The target is a SnoaL-like domain-containing protein from Streptosporangiaceae.

Target sequence: MDANSQGAAELLEALMRTAARFSEMGRSVSRDFFPHVRVEPVSDLAGPAVRLGAALALPGHDLVFETAVAVADGTFSVRGDLVLDGEEQILVLPSVETADPVACAAMLDRYVDELTTPARWHVQRLIESCEADY

Starting minibinder sequence: MDVKKQLKKMGLKDPLNKEAAEKIVNSKELQKLYDFLVFMLLEQGVEEEEAEKTAAEAIILYLVEEIQRERMQ

Computed backbone of the complex, before any changes:
Amino acid sequence: MDANSQGAAELLEALMRTAARFSEMGRSVSRDFFPHVRVEPVSDLAGPAVRLGAALALPGHDLVFETAVAVADGTFSVRGDLVLDGEEQILVLPSVETADPVACAAMLDRYVDELTTPARWHVQRLIESCEADY
Amino acid sequence: MDVKKQLKKMGLKDPLNKEAAEKIVNSKELQKLYDFLVFMLLEQGVEEEEAEKTAAEAIILYLVEEIQRERMQ
């Protein structure tokens, strides 16, 4: 009971923190590159997996930052990627597994760090690429 | 069982817990998170009634802490 309560609390906090961090990333990028970036949250909580992230609409491009946590047979898996234009995975964070929800929360936090840290740089490059065409 | 029925079953009386429960009822995302947490606990072998209680309590506790943090500003 206490171990199950701790695991649920830690994973919940990590999921809420993940959503908040992608939201903050989106607001920061939207502000820094105003008015070229529109942001929509990625939030798919249906089924045995949770997908959280942010979708950024740029001039001529889309960037989707995504983490996913799934549970099967008592095992958690965490993955993440950054996809350009619905096709090119420009950053892939491989699926990692654990039976421990506390470890799962830590893996998720790490992957969110890895996705959000370079976000401004990716956006800047794509916007500069579009401006160079003119 | 959906979270609305679970919250009603718990008979929450503390004003902060009631406020948290109201936030859950008004948020599709929180309701889906509840469903995910219940599923997770079931996959870890937790009995259904306990999984539902544990998931709801985790979200309530999280929200109560958020409400209290917000009021300290």
């Amino acid at each position: 009971m206490d171990a199950n309560s701790q695991g649920a609390a830690e994973l919940l906090e990590a999921l809420m923190r993940t959503a908040a961090r992608f939201s903050e990333m989106g607001r920061s990028v939207s502000r820094d590159f105003f008015p070229h970036v529109r942001v929509e949250p990625v939030s798919d909580l249906a089924g045995p997996a949770v997908r959280l992230g942010a979708a950024l609409a740029l001039p001529g491009h889309d960037l989707v930052f995504e983490t996913a946590v799934a549970v099967a047979d008592g095992t958690f898996s965490v993955r993440g990627d950054l996809v350009l234009d619905g096709e090119e995975q420009i950053l892939v964070l491989p699926s990692v597994e654990t039976a421990d929800p506390v470890a799962c929360a830590a893996m998720l936090d790490r992957y969110v760090d890895e996705l959000t840290t370079p976000a401004r740089w990716h956006v800047q490059r794509l916007i500069e690429s579009c401006e160079a065409d003119y | 069982m959906d979270v609305k029925k679970q919250l009603k079953k718990m008979g929450l009386k503390d004003p902060l817990n009631k406020e948290a429960a109201e936030k859950i009822v008004n948020s599709k995302e929180l309701q889906k998170l509840y469903d995910f947490l219940v599923f997770m606990l079931l996959e870890q072998g937790v009995e259904e009634e306990e999984a539902e209680k544990t998931a709801a309590e985790a979200i309530i506790l999280y929200l109560v802490e958020e409400i209290q943090r917000e009021r300290m500003q």

All structures and binding effects here are predictions from computer-modelled interfaces, not measurements.

## Round 1: F36L

The binder's F36, on helix 3, rests against the target's L15, V50 and V71. Does F36L weaken the interaction?

Result: Yes, the predicted interaction is far weaker. No reliable bound arrangement emerges. Leucine is also hydrophobic, but is probably too small to fill the ring's place.

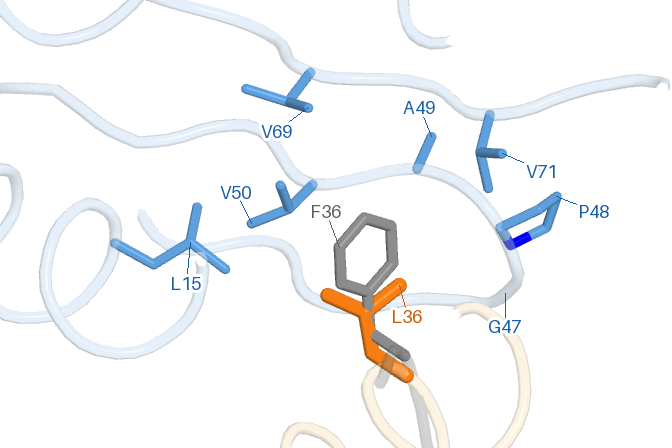
F36L near target L15, V50 and V71, with the old side chain gray, the new one orange and target residues blue. These views use one predicted model apiece and draw its polar contacts as dashes; the discussion ignores those that don't recur across predictions.

## Round 2: E43K

The binder's E43 touches target V71 and hydrogen-bonds to the backbone of D73 and G74, although D73 shares its negative charge. Is E43K a neutral change for binding?

Result: No, it is predicted to be highly detrimental. The binder cannot be placed with confidence. Glutamate's fit against this loop's backbone may matter more than pairing charges with D73.

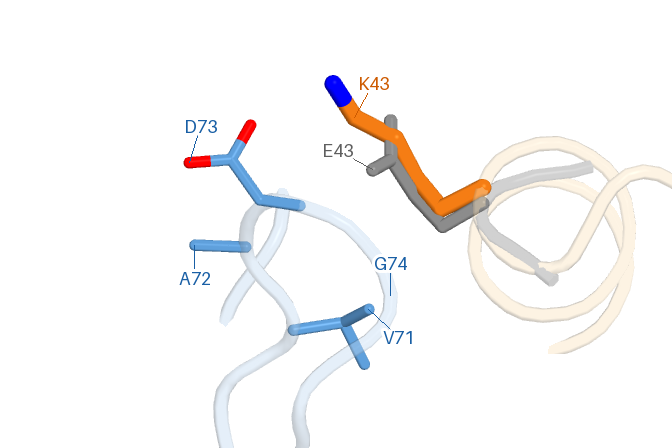
E43K beside target V71, D73 and G74.

## Round 3: Q44V

The binder's Q44 lies against target F76 and hydrogen-bonds to the backbone of A99. Is Q44V bad news for binding?

Result: Yes, predicted binding suffers badly. Valine only grazes target N4, G74 and F76, and binder F36 loses target V71, among other losses. A short, nonpolar side chain probably cannot replace the contacts glutamine makes in this design.

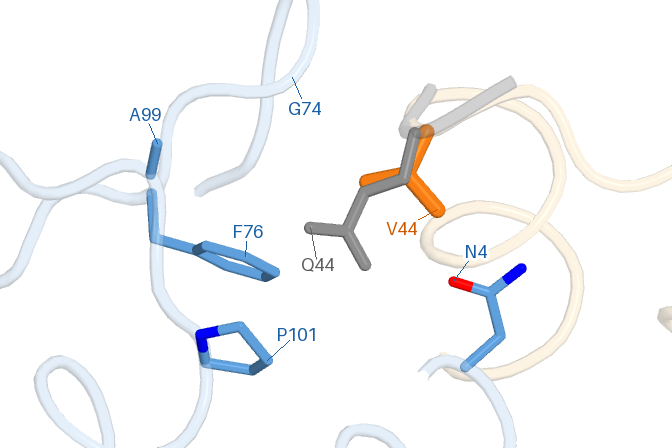
Q44V with target N4, F76 and A99.

## Round 4: K32E, L33F, E50K

Binder K32 touches target L45, binder L33 touches target L12, and binder E50 has no steady partner. Is binding impaired by K32E, L33F and E50K together?

Result: Yes, modelled binding is severely impaired. E32 keeps L45, F33 reaches target L15, M16 and L45, and K50 forms a salt bridge with target D2. Binder Q44 loses its hydrogen bond, but the contacts do not clearly explain so large a drop.

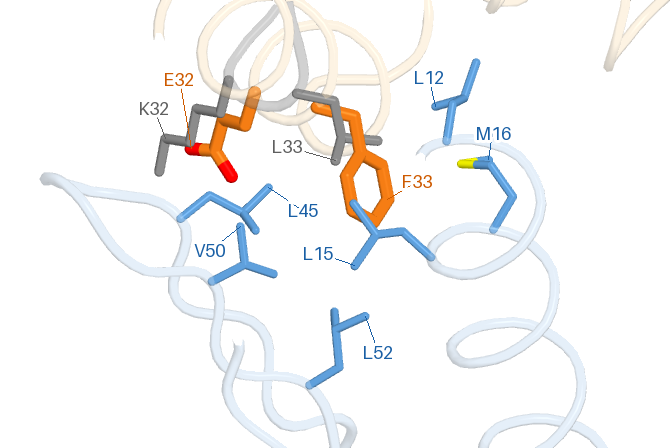
L33F and K32E among target L12, L15, M16 and L45.

## Round 5: M40F, V46S, T54S

Binder M40 sits among target A8, L11, V71 and F76, while binder V46 and T54 touch target N4 and S5, respectively. Do M40F, V46S and T54S weaken the interaction?

Result: Yes, the computed interaction weakens greatly. F40 trades V71 for target G7, and the serines hydrogen-bond to N4 and S5. Binder E43 loses its bond to target G74, and Q44 leaves F76. The new hydrogen bonds, competing with water, may not repay these losses.

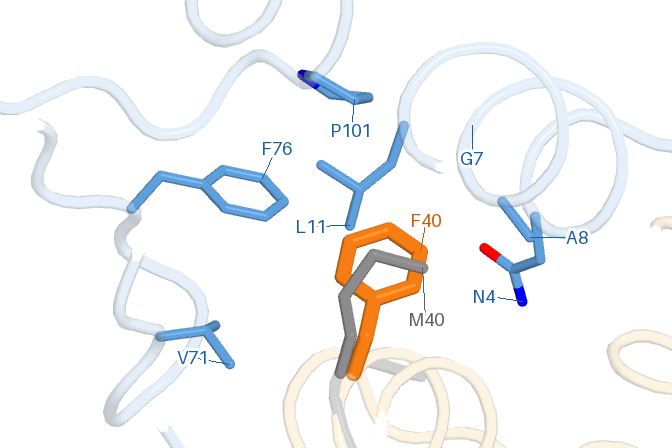
M40F among target G7, A8, L11 and F76.

## Round 6: L30V, F39D, E50K

Binder F39 covers target P48 and V71, whereas binder L30 and E50 make no lasting contact. Is combining L30V, F39D and E50K neutral for binding?

Result: No, it is expected to be very harmful. Modelling finds no trustworthy complex. Aspartate's charge against a nonpolar patch is a plausible cause, though the swaps are not separated.

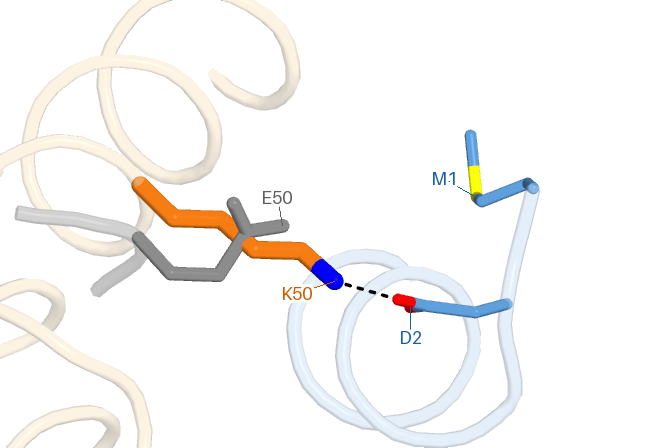
E50K with target M1 and D2.

## Round 7: E22Q, F39Q

Binder E22, on helix 2, has no steady target contact, while F39 leans on target P48 and V71. Are E22Q and F39Q bad news for binding?

Result: Yes, predicted binding falls sharply. Q22 stays unengaged, and Q39 merely brushes target G47, P48 and V71. This suggests position 39 needs hydrophobic packing, which even an uncharged polar group supplies poorly.

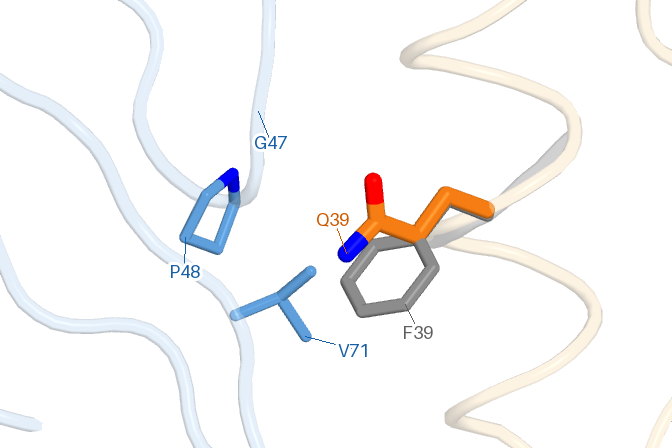
F39Q beside target G47, P48 and V71.

## Round 8: E50L, Y62W

On binder helix 4, Y62 spans target L12, E13 and M16, and E50 lacks a regular partner. Is binding impaired by E50L with Y62W?

Result: Yes, it is predicted to be heavily impaired. L50 gains no steady contact, W62 retains only M16, and the binder shifts, losing contacts at M40, Q44 and A58. The larger ring may fit poorly against the target helix.

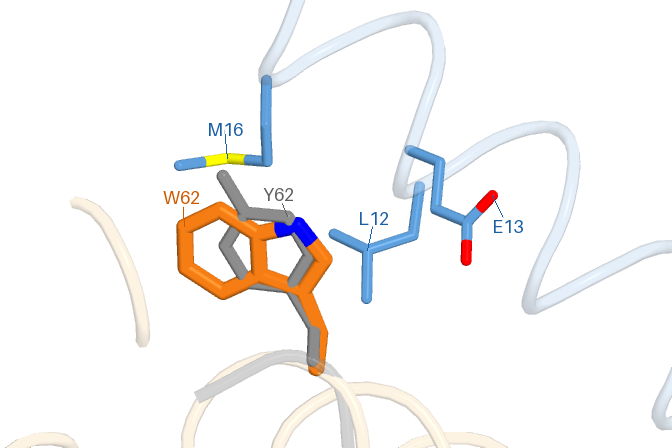
Y62W against target L12, E13 and M16.

## Round 9: M40Y, V46S

Binder M40 contacts target A8, L11, V71 and F76, and V46, in a binder loop, meets target N4. Do M40Y and V46S weaken the interaction?

Result: Yes, the modelled interaction is much weaker. Y40 touches target G7, A8, L11 and F76, and S46 hydrogen-bonds to N4. Binder E43 loses target G74, and Q44 loses F76 and A99. The resemblance to round 5 suggests a shared cause, but neither round separates the ring from the serine.

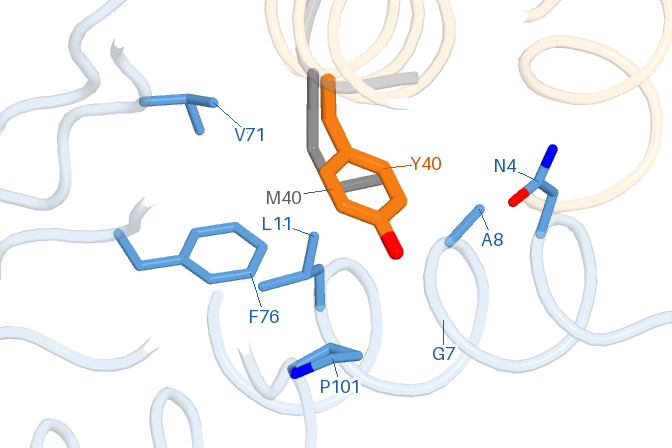
M40Y near target N4, G7, A8, L11 and F76.

## Round 10: K32I, A58Q

The working design is still the starting sequence, where K32 touches target L45 and A58 touches target A8. Is K32I with A58Q a neutral change?

Result: No, it is predicted to be beneficial, and both swaps enter the working design. I32 lies on target S43 and D44, and Q58 reaches target A9. Binder L30 and L33 gain target M16, although M40, E43 and Q44 shed some contacts. Broader packing may explain the gain, which cannot be assigned to either swap.

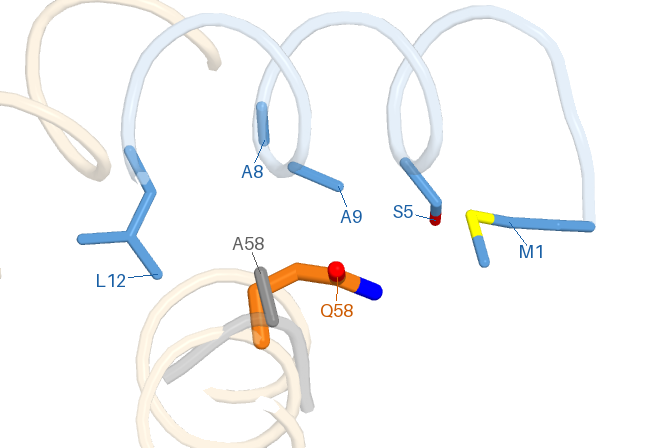
A58Q beside target S5, A8 and A9.

## Round 11: M40R, E43L

Binder M40 now touches target A8 and F76, while E43 meets target V71 and hydrogen-bonds to the D73 backbone. Are M40R and E43L bad news for binding?

Result: Yes, computed binding suffers greatly. No dependable bound position is found. Arginine probably brings charge into a hydrophobic pocket, and leucine's side chain cannot hydrogen-bond, so either could be responsible.

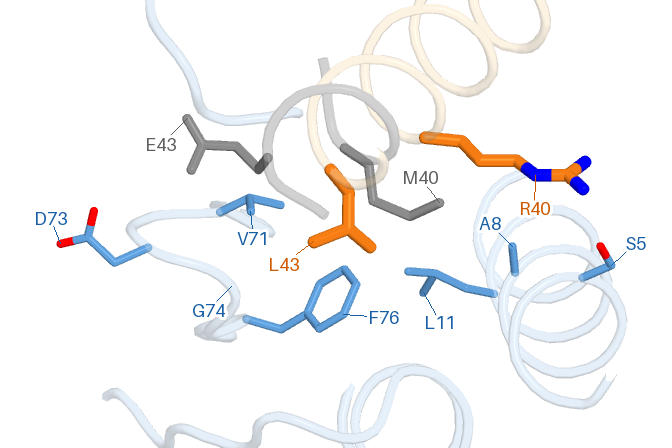
M40R and E43L with target A8, V71, D73 and F76.

## Round 12: L37E, F39Y

Binder L37 rests on target A8 and L12, and binder F39 on target P48 and V71. Is binding impaired by L37E with F39Y?

Result: Yes, predicted binding is strongly impaired. Both new residues keep those partners, but binder L41 and V46 lose target N4. Burying glutamate against nonpolar side chains is a likely cost, though tyrosine's hydroxyl may contribute.

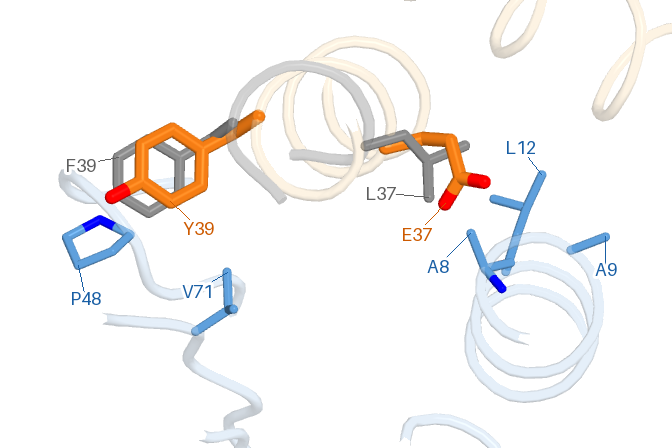
L37E and F39Y with target A8, L12, P48 and V71.

## Round 13: M40Y

In the working design, M40 contacts target A8 and F76. Does M40Y alone weaken the interaction?

Result: No, the predicted interaction tightens, and the swap is kept. Y40 adds target G7, L11 and V71, probably filling the pocket more fully. This casts suspicion on V46S in rounds 5 and 9, although those designs also lack K32I and A58Q.

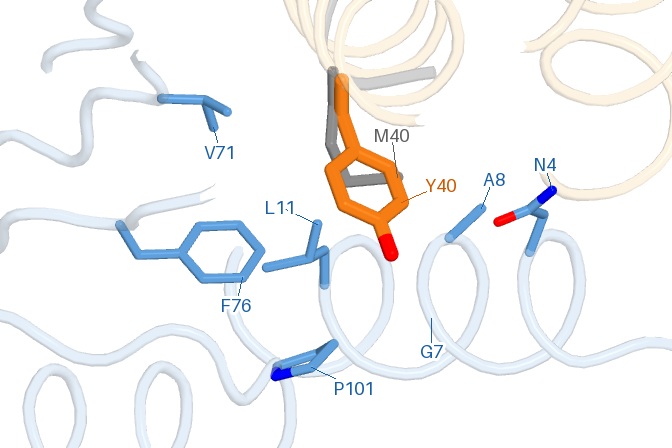
M40Y among target G7, A8, L11, V71 and F76.

## Round 14: E29L, L33F, F39L

Binder E29 skims target A19, S43 and L52. Binder L33 touches target L12, L15 and M16, and F39 touches target P48 and V71. Are E29L, L33F and F39L together neutral for binding?

Result: No, they improve modelled binding, and all three join the working design. L29 still only skims, F33 adds target V50 and L52, and L39 moves to target L45. Binder E43 gains a hydrogen bond to the target's G74 backbone. Wider hydrophobic coverage of the target's strands may help, but no swap is isolated.

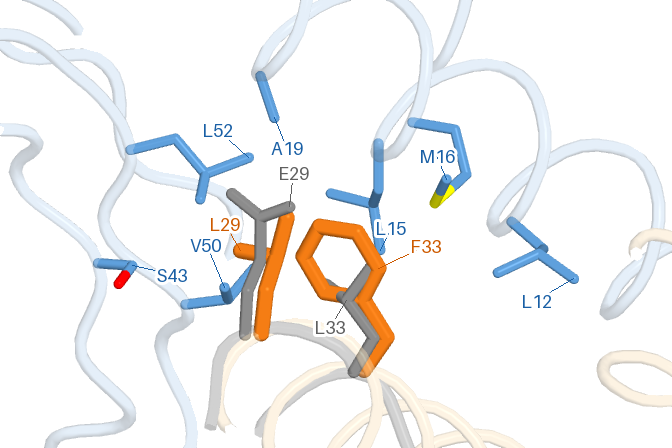
L33F and E29L near target L15, M16, A19, V50 and L52.

## Round 15: Y40F, Q44A, I59V

Binder Y40 sits against target G7, A8, L11 and F76, Q44 now only brushes target N4 and G74, and I59 touches target L12. Are Y40F, Q44A and I59V bad news for binding?

Result: No, predicted binding is about the same, and the working design stays unchanged. F40 keeps the ring's contacts and adds target P101, A44 grazes N4, and V59 retains L12. The hydroxyl seems dispensable, as does glutamine once its earlier contacts are gone.

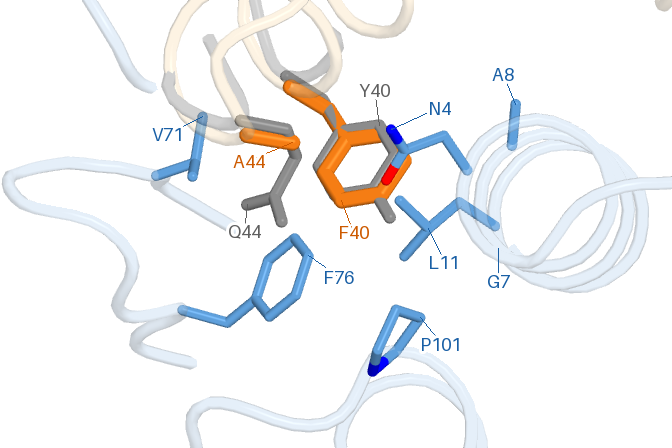
Y40F and Q44A with target N4, L11, F76 and P101.

## Round 16: F33I

Binder F33 contacts target L12, L15, M16, V50 and L52. Is binding impaired by F33I?

Result: No, computed binding is preserved, and the working design keeps F33. I33 holds only L15 and M16, but binder L29 settles onto target A19 and binder L37 trades target L12 for L11, which may compensate.

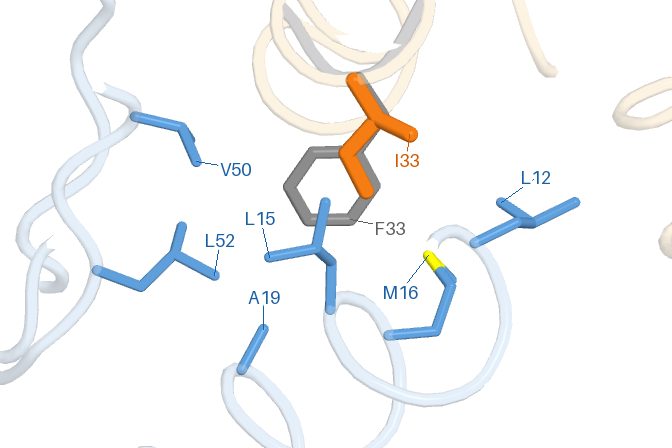
F33I among target L12, L15, M16, V50 and L52.

## What does this target want from a binder?

The best design comes from round 14 and carries E29L, K32I, L33F, F39L, M40Y and A58Q. It is predicted to bind far better than the start.

Final sequence: MDVKKQLKKMGLKDPLNKEAAEKIVNSKLLQIFYDFLVLYLLEQGVEEEEAEKTAAEQIILYLVEEIQRERMQ

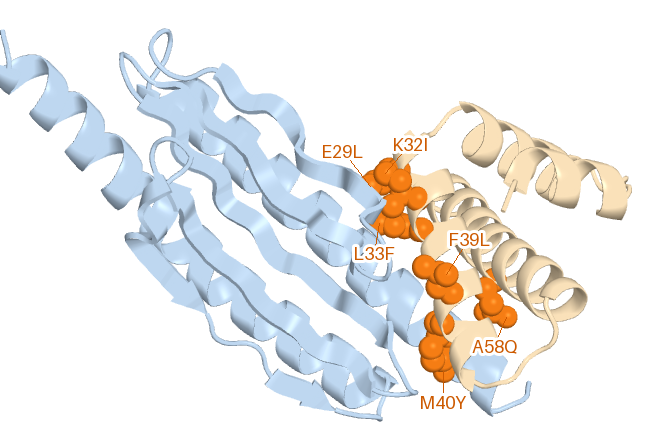
The final complex, with the target pale blue, the binder pale orange and side chains that differ from the start as orange spheres.

The predictions favor a hydrophobic face on binder helix 3, covering the target helix from A8 to M16 and the strands around V50 and V71. They favor phenylalanine at binder position 36, tyrosine or phenylalanine at 40 in the final background, and phenylalanine or isoleucine at 33. Glutamate at 43 adds hydrogen bonding to the target's loop backbone despite the nearby like charge.

Less certainly, because these positions change only alongside others, the predictions favor leucine at 37, leucine or phenylalanine at 39, valine at 46, tyrosine at 62, and I32 together with Q58.

They disfavor shrinking binder F36 to leucine, reversing the charge at 43, and replacing Q44 with valine while it bonds to the target. The combined swaps also argue against charge at 37 or 40, polar side chains at 39, serine at 46 and tryptophan at 62.